# A nanobody against ribosome hibernation promoting factor

The surface covered by this nanobody consisted of two helices and the loops leading into them, on a ribosome hibernation promoting factor from Verrucomicrobiota. It offered alanine, methionine and tyrosine among several charged side chains.

Target sequence: MKDRTNDIIISGHNLDLTKALKSMVIEKVSKLFEHENHIIRIRVELSTRQSNHVKEHLAKGLVEIKGKDLVANVSSEDLYKSIDLLETKLDRMLRRRSRLRVLKRKQPHSLDIPAEIPKVQSA

Starting nanobody: QVQLQESGGGLVQAGGSLRLSCAASGSTISGNPVGWYRQAPGKQREFVAISPRGREYYAGSVKGRFTISRDNAKNTVYLQMNSLEPEDTAVYYCNVEEGGKDYWGQGTQVTVSA

Here is the predicted structure of the unmutated complex.
Amino acid sequence: MKDRTNDIIISGHNLDLTKALKSMVIEKVSKLFEHENHIIRIRVELSTRQSNHVKEHLAKGLVEIKGKDLVANVSSEDLYKSIDLLETKLDRMLRRRSRLRVLKRKQPHSLDIPAEIPKVQSA
Amino acid sequence: QVQLQESGGGLVQAGGSLRLSCAASGSTISGNPVGWYRQAPGKQREFVAISPRGREYYAGSVKGRFTISRDNAKNTVYLQMNSLEPEDTAVYYCNVEEGGKDYWGQGTQVTVSA
Repeated sequence: MKDRTNDIIISGHNLDLTKALKSMVIEKVSKLFEHENHIIRIRVELSTRQSNHVKEHLAKGLVEIKGKDLVANVSSEDLYKSIDLLETKLDRMLRRRSRLRVLKRKQPHSLDIPAEIPKVQSA
Repeated sequence: QVQLQESGGGLVQAGGSLRLSCAASGSTISGNPVGWYRQAPGKQREFVAISPRGREYYAGSVKGRFTISRDNAKNTVYLQMNSLEPEDTAVYYCNVEEGGKDYWGQGTQVTVSA
């Protein structure tokens, strides 16, 4: 497994971004690189929002990837839960994207060409 | 200021178990996030487990095998490590987060032989 730590950018808004917190984020999102070789970079933004007596913990992930980027947002009552949920959501999105790319590649490339090349004729 | 001392490391065969302890002093761990991290030679320190206020989150590579726990009365954090693999070999560090700051112990060596 390649070390892609330098390709993970972590930022915080309205929270203290400690070394321990960064390490957890890195561990959680590093697994995403295992599912897709075309990821350029993963950006994670952690933040908090307060309403009355409830504190929301927000996690936003941007997976920069060849083709179209993937974006996910999650929130929960606990920052560490939000990090876990974010990874789960991005993982699901990446697996779906990877399966669709494999199917698309196999469909165009799996078509057998007959031994006789048909004469080009369209209506 | 929190001071942390890890213990319980050692040499164990693959498939074996160890229990790490982390005694805290200088402040209470009650109400603070506590966790375990590890660093293998030539690698960066990586997350293993964290317990923020009674919930537990694990690195994917240890989930189901490792259990973090705490005893607030003894001001102590534990890591029960089961089904150990050679890849778990590392120095294990205890962490307490207080006041937006990380506090770390000196580490305890865990070596898992094939």

Numbering is sequential along each chain, with no antibody scheme applied. All structures and outcomes here were computed, and none was confirmed by experiment.

At the start, the binder's framework residues Y37, F47 and W104 lay against the target helix bearing A20, S23, M24 and E27. CDR2 reached the other helix, around Y80 and K81, while CDR3 met T18 and A20. This design was the first running best.

## 1. I50P and Y58F

With I50P and Y58F present in CDR2, the binder's hold on the target was predicted to loosen greatly. I50 had packed against the target's M24 and Y80, and Y58 had hydrogen-bonded to K28 through its backbone. The mutant had no reliable pose. Proline may have distorted the strand and removed nonpolar contact, but the mutations could not be judged separately. Both were dropped.

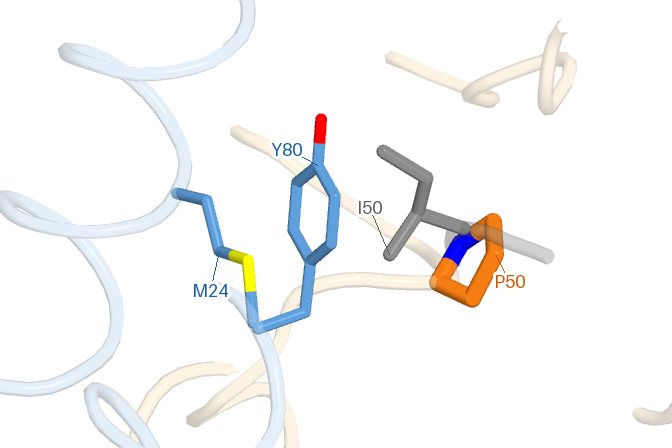
I50P near the target's M24 and Y80, overlaid on the earlier pose, with the old side chain gray, the new one orange and target residues blue. Only one of the repeated predictions is pictured each time, with dashes for its possible hydrogen bonds; the text goes by what most predictions agree on, which may be fewer bonds.

## 2. N95F and D102F

Here is what N95F and D102F did in CDR3: they sharply lowered predicted affinity. N95 had only grazed the target's A20, whereas D102 had hydrogen-bonded to T18 and the backbone of K19 and A20. Phenylalanine's ring cannot replace those bonds, a plausible reason why no dependable complex emerged, though either mutation could have contributed. Neither was kept.

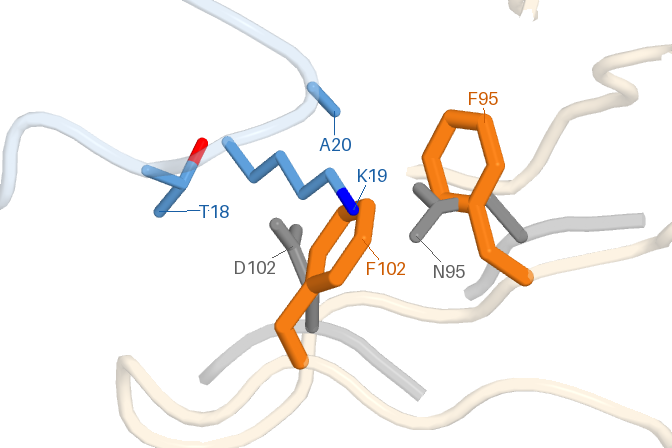
D102F and N95F with the target's T18, K19 and A20.

## 3. Y57M and A59N

The Y57M and A59N mutant probably bound far worse, according to the prediction. In CDR2, Y57 had packed against the target's M24, Y80, K81 and D84 and hydrogen-bonded to D78, while A59 had rested on E27. The mutant could not be placed with confidence. Trading a broad ring for a flexible chain, or crowding E27, might explain this. The pair was discarded.

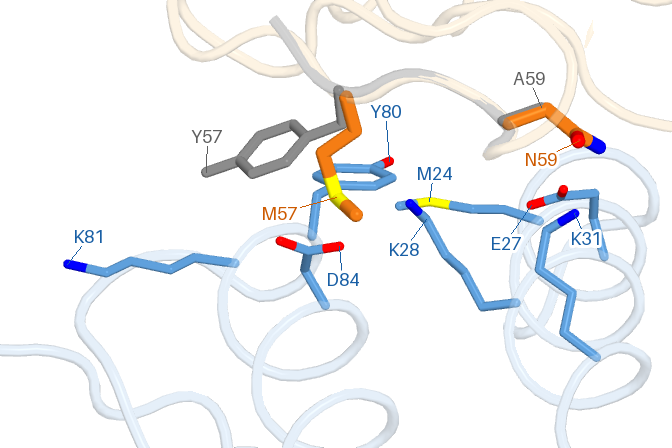
Y57M and A59N overlaid on the earlier pose, near target residues including M24, E27, Y80 and K81.

## 4. Y58E

Compared with the running best, the binder carrying Y58E showed a large loss of predicted affinity. Its position on the target became uncertain. This CDR2 residue had bonded to the target's K28 through its backbone, which glutamate shares, so the contacts did not explain the loss. Y58 stayed.

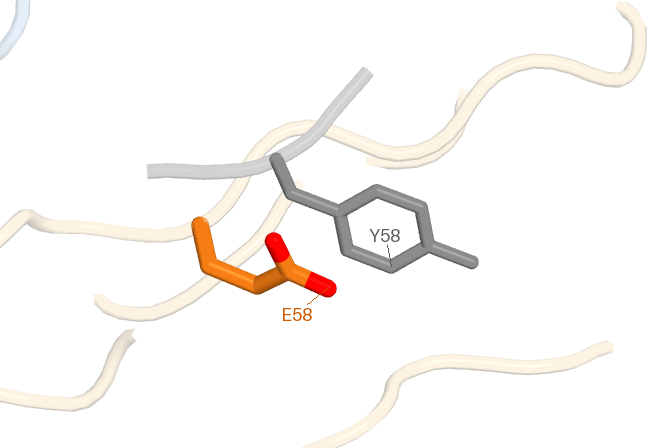
Y58E, with no target residue close enough to be drawn.

## 5. Y57F and K101D

With Y57F and K101D in place, the modelled hold weakened greatly, leaving no trustworthy pose. Phenylalanine kept the ring at CDR2 position 57 but lacked the hydroxyl that had bonded to the target's D78. K101D reversed a CDR3 charge that had only brushed T18. Either could have been responsible, and both were set aside.

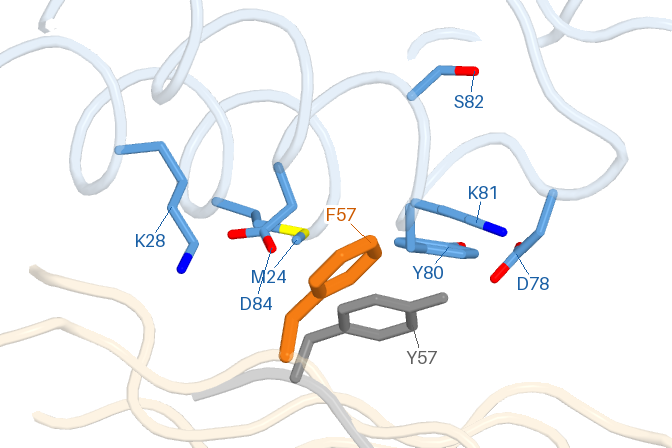
Y57F overlaid on the earlier pose, near target residues including M24, D78, Y80 and K81.

## 6. G100P

The effect of G100P was a steep fall in computed affinity. G100, in CDR3, had made only glancing contact with the target's D16 and T18, yet the mutant found no convincing placement. Glycine permits backbone angles that proline forbids, so the loop may have lost a useful shape. Glycine was retained.

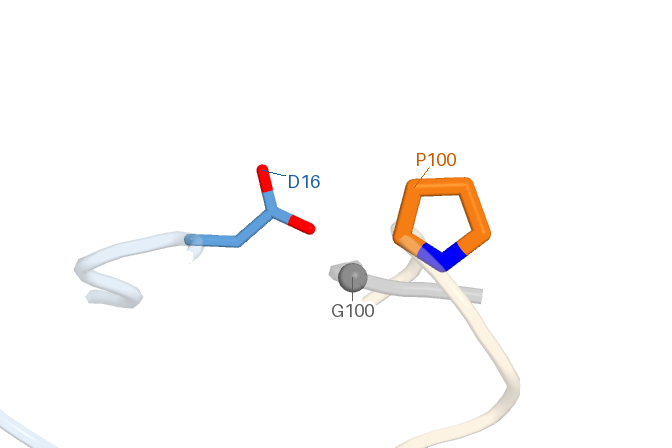
G100P overlaid on the earlier pose, beside the target's D16.

## 7. Y57D

The Y57D mutant was expected to bind much more weakly, and its docking was unresolved. Aspartate removed the CDR2 ring that had lain against the target's M24, Y80 and K81, and brought negative charge toward D78 and D84. Lost packing and repulsion were both plausible causes. As with the earlier mutants at this position, tyrosine remained in the running best.

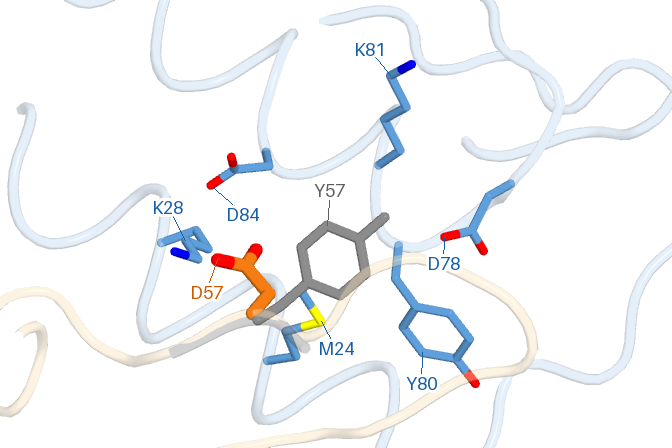
Y57D overlaid on the earlier pose, near target residues including M24, D78, Y80, K81 and D84.

## 8. D102Q

Relative to the running best, D102Q brought a large predicted loss of affinity, with no well-defined complex. In CDR3, aspartate had met the target's T18 and the backbone of K19 and A20 at the start of a helix. Such sites expose backbone NH groups that suit a carboxylate. Glutamine, longer and neutral, presumably fitted less well and was not adopted.

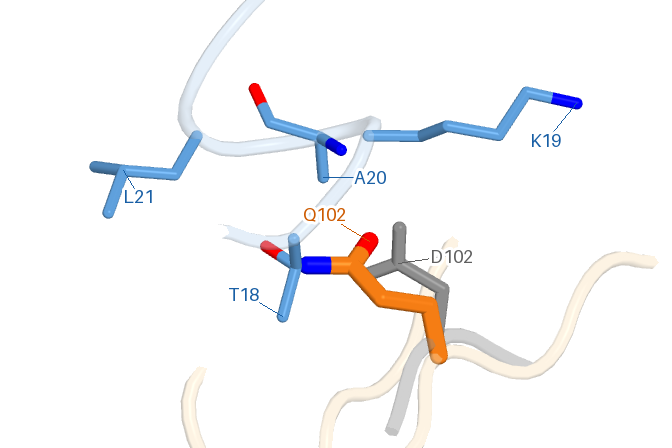
D102Q overlaid on the earlier pose, with the target's T18, K19, A20 and L21.

## 9. P52H

With P52H present, the binder's hold was predicted to tighten. Like proline before it, histidine at this CDR2 position packed against the target's Y80, and the binder's F47 gained packing on S23. An aromatic ring may have suited the tyrosine better, or the binder may have settled differently against the helices. This mutant became the running best.

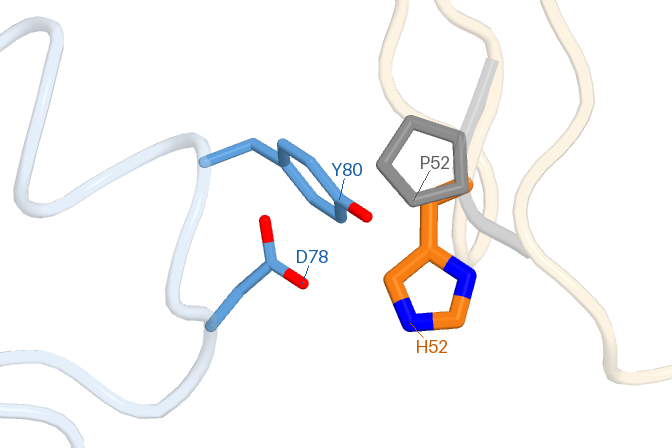
P52H with the target's D78 and Y80.

## 10. H52P and R53N

Together, H52P and R53N in CDR2 lowered predicted affinity. The restored proline still touched the target's Y80, but the binder's F47 lost its packing on S23. R53 had made no lasting contact, and N53 only skimmed D78. The result was consistent with undoing the benefit of histidine, although the share of R53N was unknown. The running best kept H52 and R53.

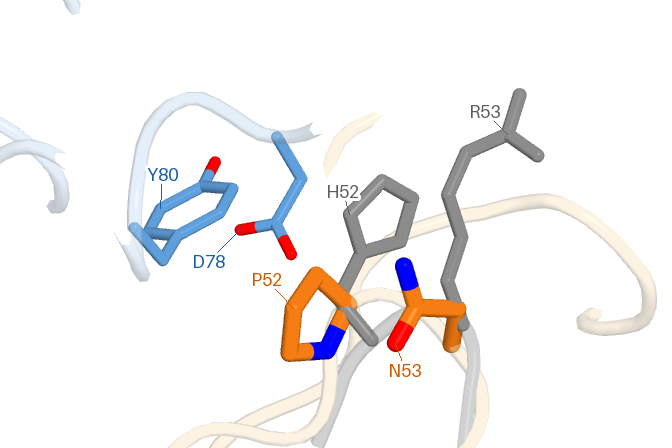
H52P and R53N with the target's D78 and Y80.

## 11. R55L and A59Y

The R55L and A59Y mutant probably bound far worse, to judge from the calculation, which gave no credible pose. In CDR2, R55 had formed a salt bridge with the target's E77 while sitting near the like charge of K81. Leucine removed both interactions, and tyrosine added bulk where A59 had met E27. Crowding was one possible cause, but neither mutation was isolated. Both were dropped.

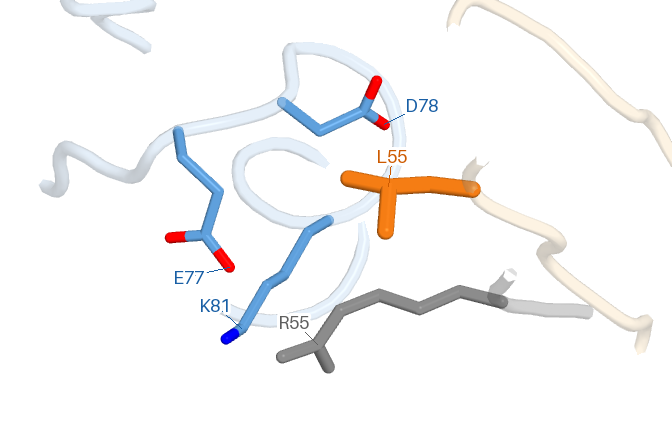
R55L with the target's E77, D78 and K81.

## 12. D102F

Against the running best, the binder carrying D102F alone showed a severe loss of computed affinity and no settled binding mode. On this background the CDR3 mutation was damaging without N95F. A bulky nonpolar ring probably could not satisfy the target's T18 or the K19 and A20 backbone as aspartate had. D102 stayed.

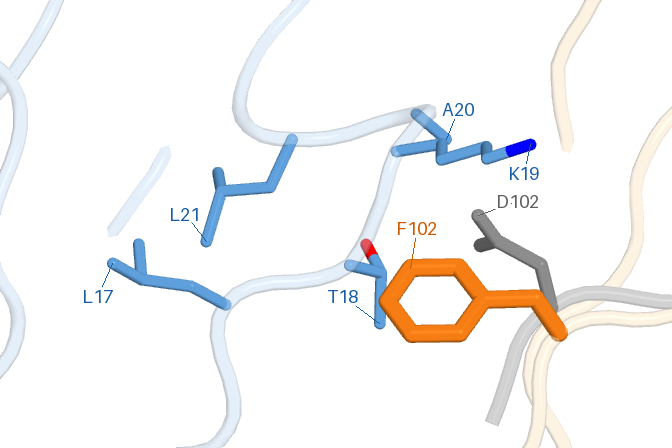
D102F overlaid on the earlier pose, beside target residues L17 through L21.

## 13. G31N and H52A

With G31N and H52A present, the hold was expected to loosen greatly, and the pose became unreliable. G31, in CDR1, had no persistent target contact, while H52, in CDR2, had packed on the target's Y80. Alanine may have been too small to cover that tyrosine, though replacing glycine could also have altered CDR1. Neither mutation was carried forward.

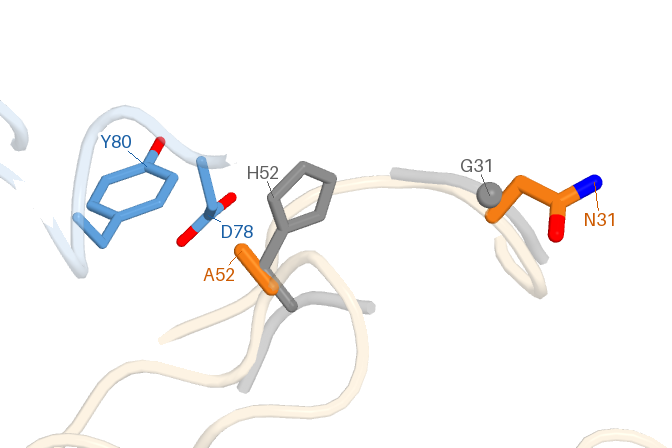
H52A and G31N overlaid on the earlier pose, with the target's D78 and Y80.

## 14. G100N

G100N sharply reduced modelled affinity and left the binder's placement in doubt. The glycine's faint contacts with the target's D16 and T18 hardly accounted for this. Since proline had also fared badly, CDR3 may have needed glycine's flexibility or lack of bulk here. G100 was kept.

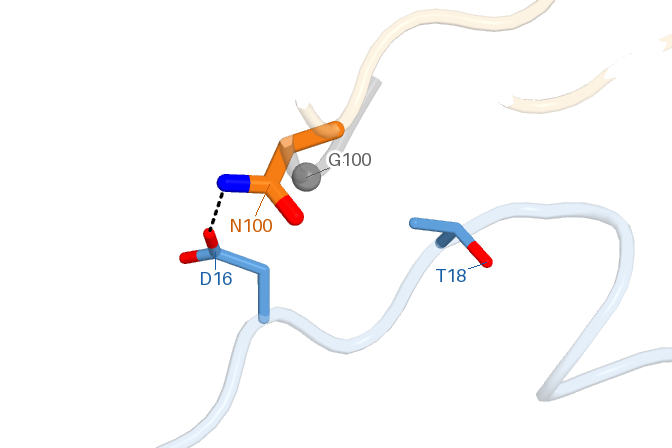
G100N with the target's D16 and T18.

## 15. D102E

The D102E mutant was predicted to bind far more weakly, without a dependable pose. Glutamate preserved the charge in CDR3 but added a methylene group. Taken with glutamine and phenylalanine, this suggested that bonding to the target's T18, K19 and A20 depended on aspartate's short reach, and that charge alone was insufficient. Aspartate remained.

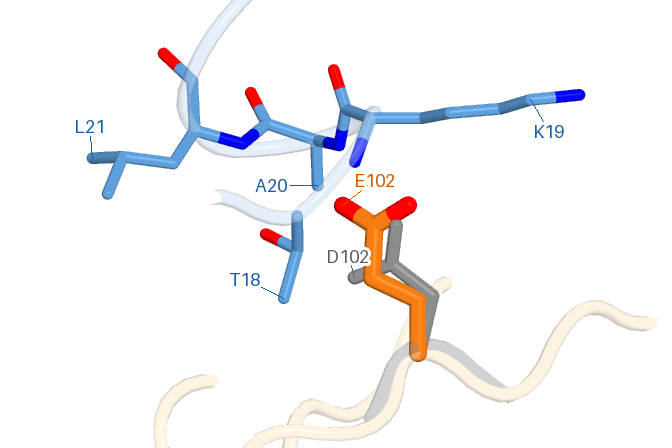
D102E overlaid on the earlier pose, with the target's T18, K19, A20 and L21.

## 16. N32L and R53N

In comparison with the running best, the binder carrying N32L and R53N showed a gain in predicted affinity. CDR1 position 32 had no steady target contact before or after. In CDR2, N53 now hydrogen-bonded to the target's D78, which arginine had not done, and H52 also gained a hydrogen bond to D78.

N53 had barely reached D78 when its neighbor was proline, so histidine may have helped position it. An indirect contribution from L32 could not be excluded. Both mutations entered the running best.

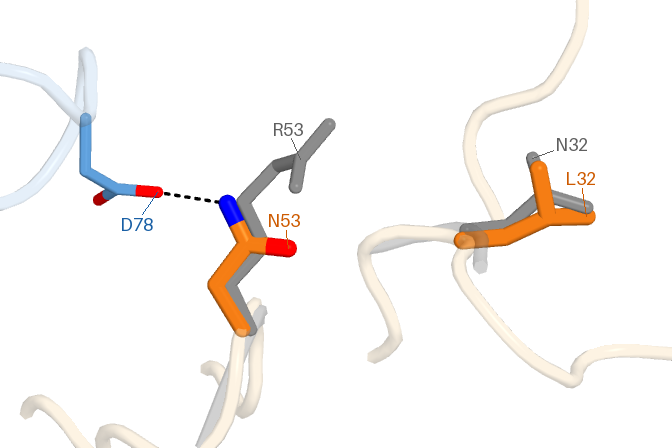
R53N and N32L with the target's D78.

## 17. R55G

With R55G present, the modelled hold tightened. Glycine made no lasting contact, giving up this CDR2 arginine's salt bridge with the target's E77 and its packing on K81. The binder's Y57 also lost its packing on M24 and its hydrogen bonds to D78 and the K81 backbone.

These losses did not explain the gain. Relief of repulsion from K81, or a freer CDR2 backbone, may have outweighed them. Leucine had also removed the charge, but its pairing with A59Y prevented a fair comparison. R55G was kept.

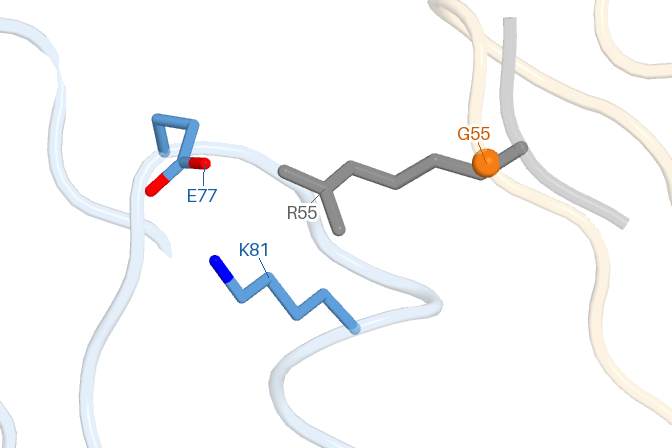
R55G with the target's E77 and K81.

## What this target wants from a binder

The best design overall carried N32L, P52H, R53N and R55G. It was predicted to bind far better than the starting nanobody, with a confidently modelled interface.

Final nanobody: QVQLQESGGGLVQAGGSLRLSCAASGSTISGLPVGWYRQAPGKQREFVAISHNGGEYYAGSVKGRFTISRDNAKNTVYLQMNSLEPEDTAVYYCNVEEGGKDYWGQGTQVTVSA

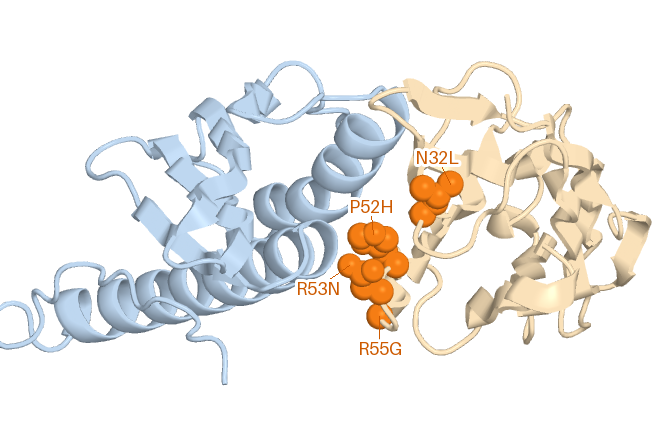
The whole final complex, with the target pale blue, the binder pale orange and side chains that differ from the start as orange spheres.

The predictions favored aspartate at binder position 102, facing the target's T18 and the K19 and A20 backbone, with glycine nearby at 100. Around the target's Y80 they favored rings and nonpolar packing, supplied by H52, Y57, I50 and P33. Beside the target's D78 they favored the hydrogen-bonding pair H52 and N53, although N53's benefit was never separated from that of L32. At position 55, near the target's K81, glycine was preferred to arginine despite the lost salt bridge.

The binder's Y37, F47 and W104 covered the helix from A20 to E27, and E97 hydrogen-bonded to the target's T18 and Y80. These positions were never mutated, so their preferences remained untested.

The predictions argued against longer or bulkier side chains at 102, proline or asparagine at 100, and acidic replacements for Y57 or Y58. Proline at 50, alanine at 52 and larger residues at 59 also appeared in poorly faring mutants, but only alongside other mutations, so those warnings were less certain.